The starting design was a helical minibinder of 79 residues, lying across a helix and the neighboring strands of a DUF3291 domain-containing protein from Paracoccaceae. All structures and binding outcomes here were computed, and none was measured experimentally.

Target: MFIAVIGGLRVRSALRAPEFFFLTMGSLVQARRAEGVLHASVFPATEGFFSLSVWDSPASMKRYAQSGAHKRAMIRSGRVAVVFPFHHFPCTAIPTQQAALQMWREREALKKTP

Starting binder: MKKFNSKKDKKLLKGFDIFLKDLGLDKVLSEEEKAKLLKKVIKFMRENPEIKEDFKAQFNDYSEEEKEILKLLFEEVKK

Hydrophobic side chains from the binder's first three helices gathered around the target's F21, F22 and M25. At the rim, binder D22, D54 and D61 formed salt bridges with target R32, R76 and R33, respectively. Each variant below mutated the incumbent, the best binder design up to that point.

## Variant 1

F16->H changed a helix 1 contact with target F21. In helix 3, Q58->N shortened a residue grazing target G26 and Q30, and D61->G removed the bridge to target R33. The predicted effect was negative. No reliable pose emerged, and no single mutation could be blamed.

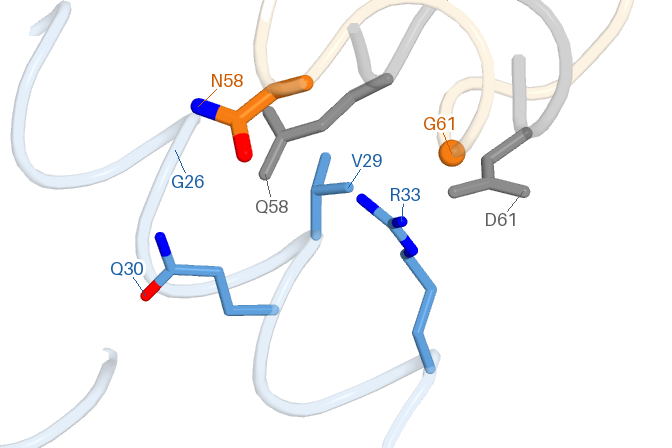
Q58->N and D61->G near target G26, V29, Q30 and R33, with old side chains gray, new ones orange and target residues blue. In every panel, a dashed line is a polar contact in that particular model; only those that persist from model to model count as bonds in the text.

## Variant 2

D22->K reversed the charge facing target R32, F55->V removed a ring from target F22, and Q58->M altered a glancing contact. This was a poorer predicted binder, with an uncertain pose. Repulsion from the arginine or lost aromatic packing may have contributed.

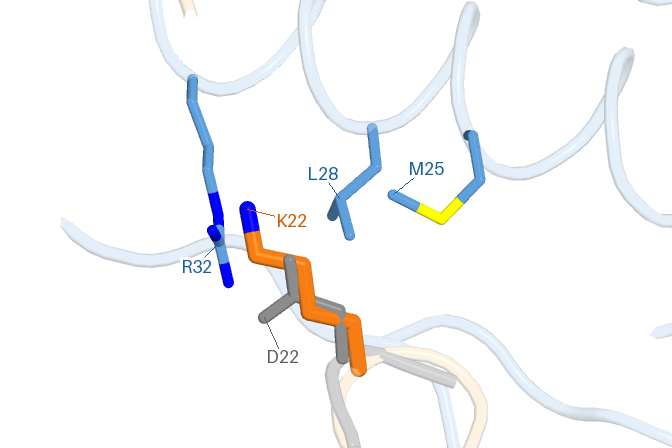
D22->K beside target M25, L28 and R32.

## Variant 3

L23->Y enlarged a residue nestled among target F21, T24, M25 and V42. I51->M changed a contact with target F22, and D54->M removed the acid facing target R76. The result was a predicted loss without a dependable pose, perhaps reflecting crowding by tyrosine or the missing salt bridge.

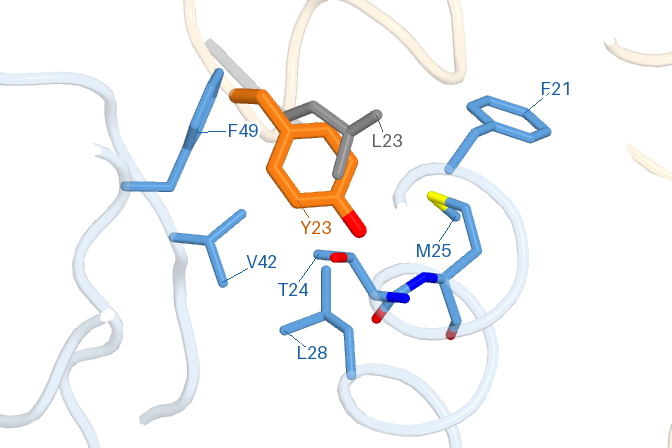
L23->Y, overlaid on the incumbent's pose, among target F21, T24, M25 and V42.

## Variant 4

V41->D put an acid in helix 2 where valine touched target P18, F21 and F22. It came with Y62->L beside target V29, and V28->I, which had no regular partner. The predicted effect was negative, and the placement unclear. Burying a charge among nonpolar rings was a plausible cause.

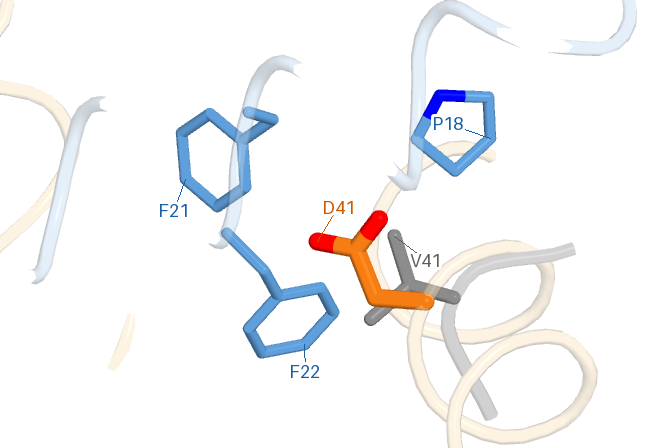
V41->D against target P18, F21 and F22.

## Variant 5

F16->I and F44->M replaced rings that met target F21 and target P18, E19 and F22, respectively, while A57->Q changed a residue without steady contacts. A predicted loss followed, with no trustworthy pose to explain it.

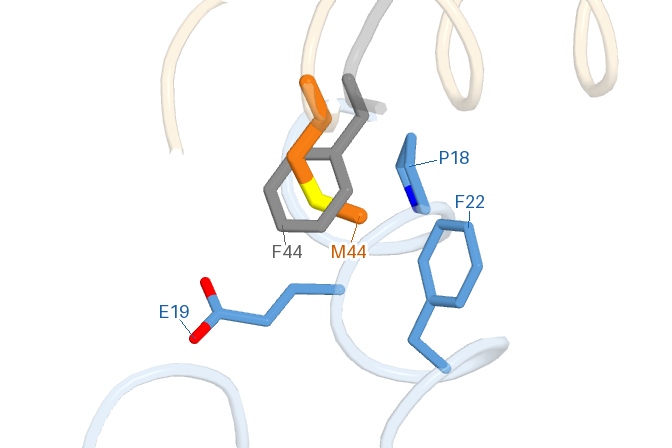
F44->M near target P18, E19 and F22.

## Variant 6

D22->P removed the acid bridging to target R32, while F44->Y and I51->T changed two neighbors of target F22. The predicted effect was neutral, so the incumbent stayed. Tyrosine and threonine kept the old contacts, and proline met target L28. Binder E66 took over the bridge to target R32, possibly compensating.

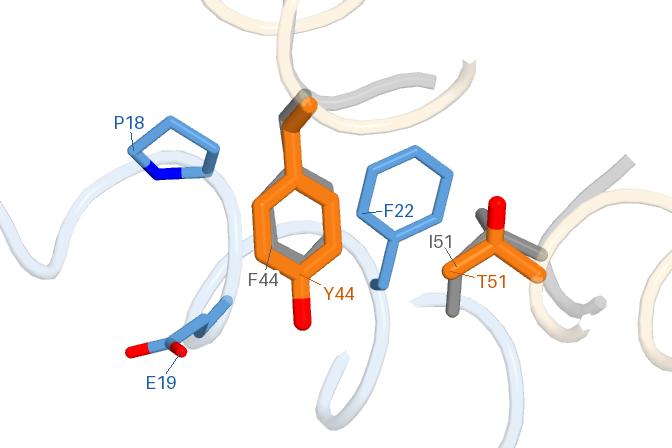
F44->Y and I51->T around target P18, E19 and F22.

## Variant 7

M45->L changed a helix 2 residue resting on target F22. Predicted binding was essentially unchanged, and the mutation was not kept. Leucine touched the same ring, suggesting that either nonpolar side chain served.

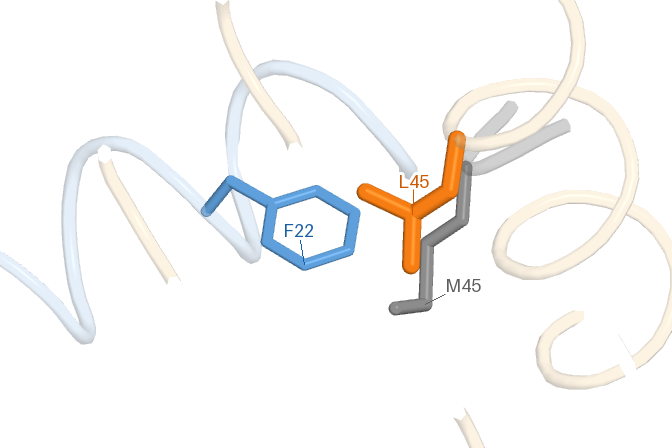
M45->L beside target F22.

## Variant 8

F19->Y added a hydroxyl against target F21 and M25, F55->A removed a ring from target F22, and L37->M changed a residue with no consistent contact. The variant was a poorer predicted binder and could not be placed confidently. Either aromatic change might have disturbed the hydrophobic center.

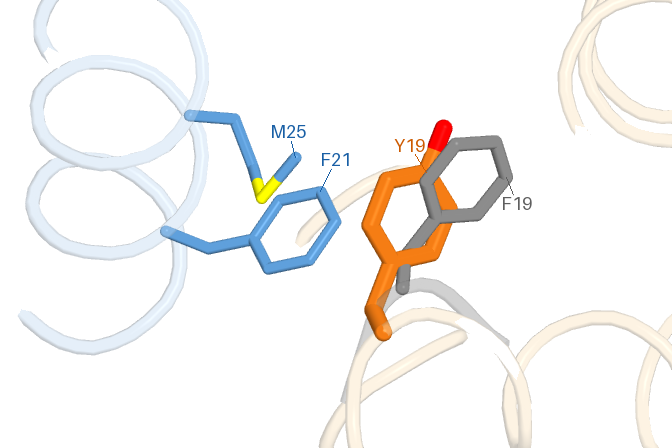
F19->Y, overlaid on the incumbent's pose, near target F21 and M25.

## Variant 9

F19->N and F44->E put polar groups where rings had covered target F21 and F22, and D61->K reversed the charge facing target R33. The predicted effect was negative, with the pose unresolved. Lost hydrophobic cover and charge repulsion were both plausible reasons.

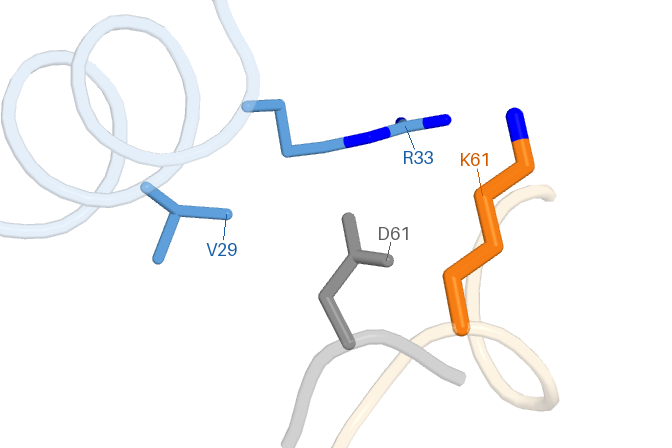
D61->K, overlaid on the incumbent's pose, near target V29 and R33.

## Variant 10

M45->R brought a charge to target F22, F16->Y added a hydroxyl near target F21, and A57->G trimmed a residue without a regular partner. This gave a predicted loss and no reliable pose. Arginine may have suited the nonpolar patch poorly, or glycine may have loosened helix 3.

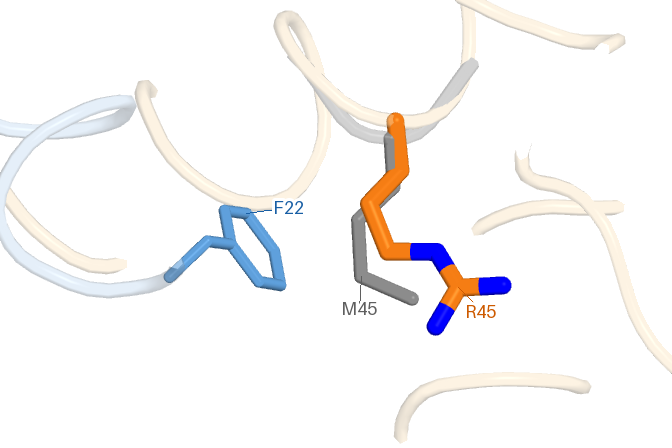
M45->R, overlaid on the incumbent's pose, beside target F22.

## Variant 11

D54->E lengthened the helix 3 acid paired with target R76. It was a better predicted binder and became the incumbent. The same salt bridge remained, so the contacts did not explain the gain, though the extra reach may have eased its geometry.

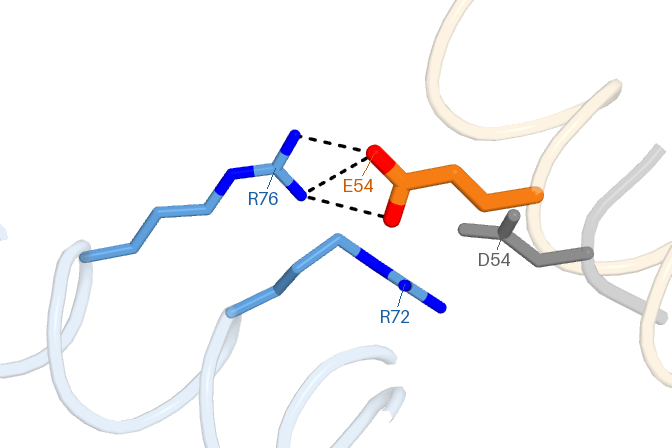
D54->E near target R72 and R76.

## Variant 12

G24->N added a side chain to a loop residue that brushed target V42 and P44. The predicted effect was negative, even though asparagine hydrogen-bonded to the backbone of target V42 and touched target F43. The contacts left this unexplained; perhaps the loop missed glycine's flexibility.

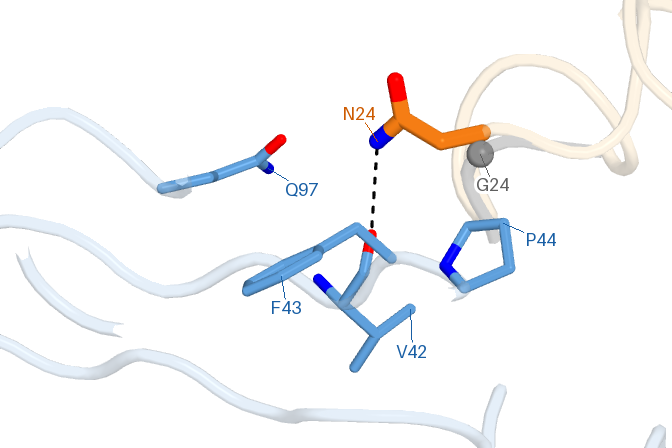
G24->N near target V42, F43 and P44.

## Variant 13

V41->L enlarged the residue against target P18, F21 and F22, alongside I51->T at target F22 and S63->T in a loop position without steady contacts. Together they gave a predicted gain and were carried forward.

Leucine retained target P18 and F21, and threonine retained target F22. Binder L37 reached target A17, while binder E54 gained and M45 lost contact with target F22. Leucine may have reseated helix 2, but its contribution was not isolated.

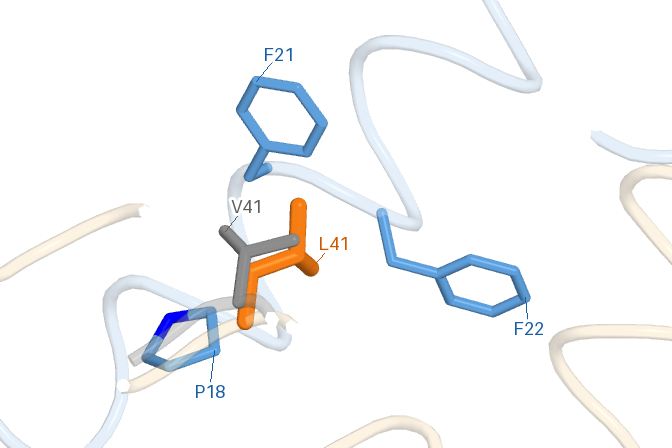
V41->L against target P18, F21 and F22.

## Variant 14

L41->A cut back the leucine touching target P18 and F21. The predicted loss was large, and no convincing pose remained. A methyl group probably left a hollow in the hydrophobic center.

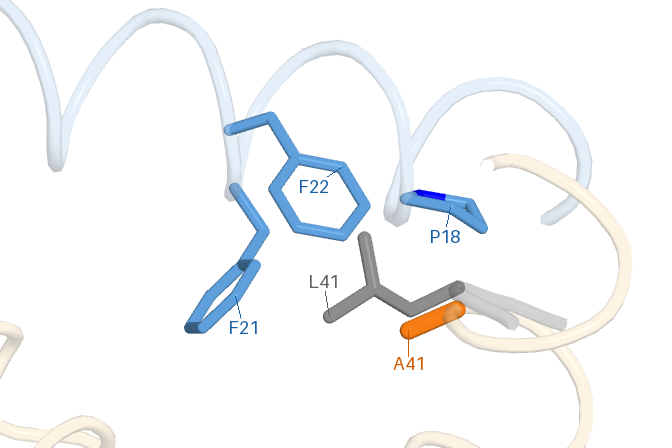
L41->A beside target P18, F21 and F22.

## Variant 15

D22->P, now alone, replaced the acid that touched target M25 and bridged to target R32. This was a poorer predicted binder. Proline met target L28 and made a backbone hydrogen bond with target V42, apparently too little compensation in this background.

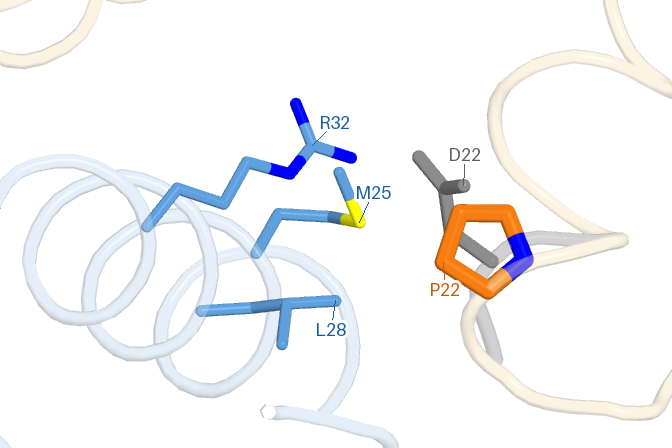
D22->P near target M25, L28 and R32.

## Variant 16

F19->L shrank a contact with target F21 and M25, F44->V shrank one with target P18, E19 and F22, and K78->A changed a helix 4 residue lacking steady contacts. The predicted effect was positive, making this the incumbent.

Leucine kept only target F21, and valine only target F22. Binder L25, V28 and K40 gained target F20, P44 and P18, respectively, while binder L23 lost target V42 and binder E54 lost target F22. Smaller side chains may have let the binder settle differently.

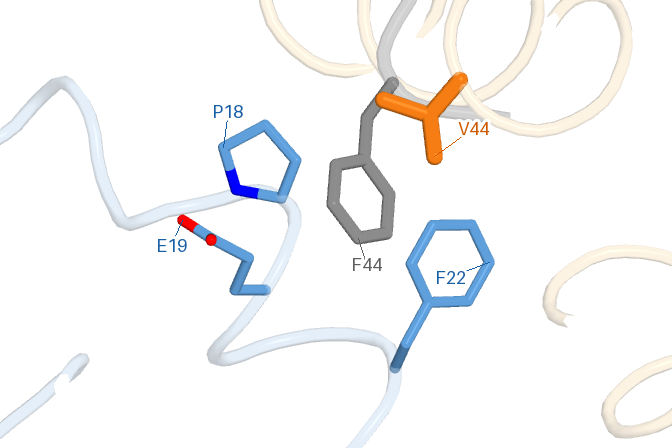
F44->V near target P18, E19 and F22.

## Variant 17

D22->P replaced the acid then contacting target M25, L28 and R32. G24->N changed the glycine skimming target V42 and P44, and V28->I enlarged a contact with target P44. The combination produced a predicted gain and was kept.

Proline rested on target M25, asparagine bonded to the backbone of target V42, and isoleucine spanned target P44 and F49. Binder L23 regained target V42 and binder E50 bridged to target R76, while binder F16 left target F21. The first two mutations had each been predicted losses alone, so their value likely depended on one another, on isoleucine or on the intervening changes.

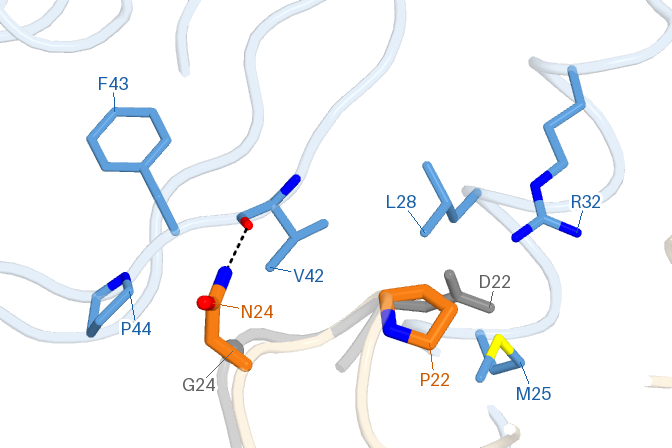
D22->P and G24->N near target M25, R32, V42 and P44.

## Variant 18

L41->W put a bulky ring where leucine met target P18, F21 and F22. Q58->N shortened a residue now hydrogen-bonded to the backbone of target G26, and D61->H changed a contact with target V29 and R33. This was a far poorer predicted binder, with no dependable pose. Tryptophan may have overfilled its site, though the helix 3 changes could also have mattered.

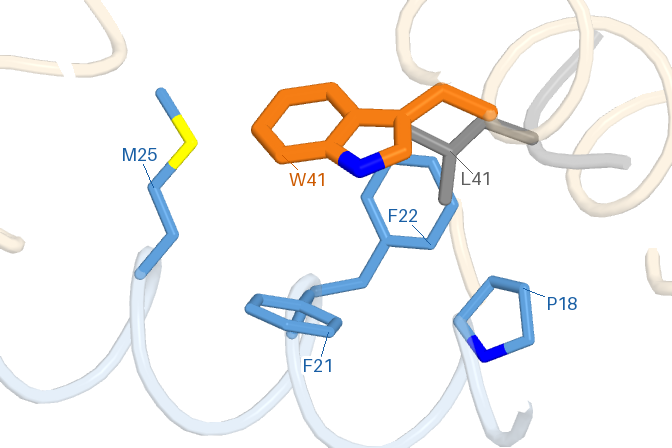
L41->W among target P18, F21, F22 and M25.

## The final design

Variant 17 was the best design, a far better predicted binder than the start, with a confidently modelled interface. It carried F19->L, D22->P, G24->N, V28->I, V41->L, F44->V, I51->T, D54->E, S63->T and K78->A.

Final binder: MKKFNSKKDKKLLKGFDILLKPLNLDKILSEEEKAKLLKKLIKVMRENPETKEEFKAQFNDYTEEEKEILKLLFEEVAK

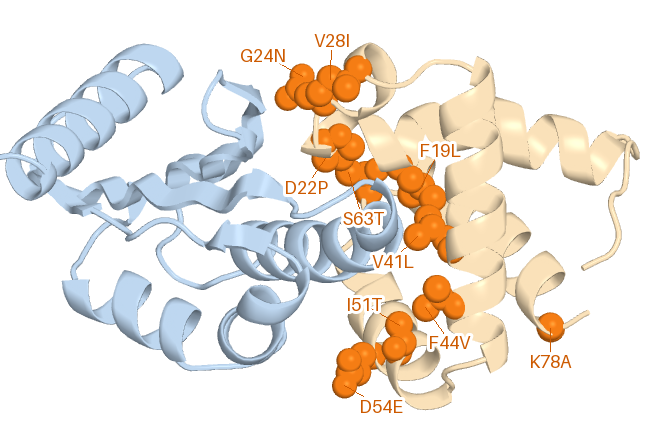
The final complex, with the target pale blue, the binder pale orange and side chains differing from the start as orange spheres.

## What the target wanted

The predictions favored nonpolar cover over target P18, F21, F22 and M25, supplied by binder L20, L23, L37, L41, V44, M45 and F55. Position 41 gave the clearest lesson: a medium aliphatic side chain suited it, and alanine alone caused a large predicted loss. Positions 19 and 44 did not need rings, position 45 accepted leucine, and position 51 accepted threonine.

At the rim, the predictions favored acids facing the target's arginines, especially glutamate at binder position 54, which finally bridged to target R72 and R76. Binder E50 and E66 added bridges to target R76 and R32, and binder Q58 reached the backbone of target G26. Binder N24, L25 and I28 engaged the target's strands, though N24 and nearby P22 were favored only as part of a combination.

The predictions argued against charges in the hydrophobic center, lysines facing the target's arginines, large rings at binder positions 23 and 41, and small residues at position 55. Those warnings were less certain, because each came from variants carrying several mutations.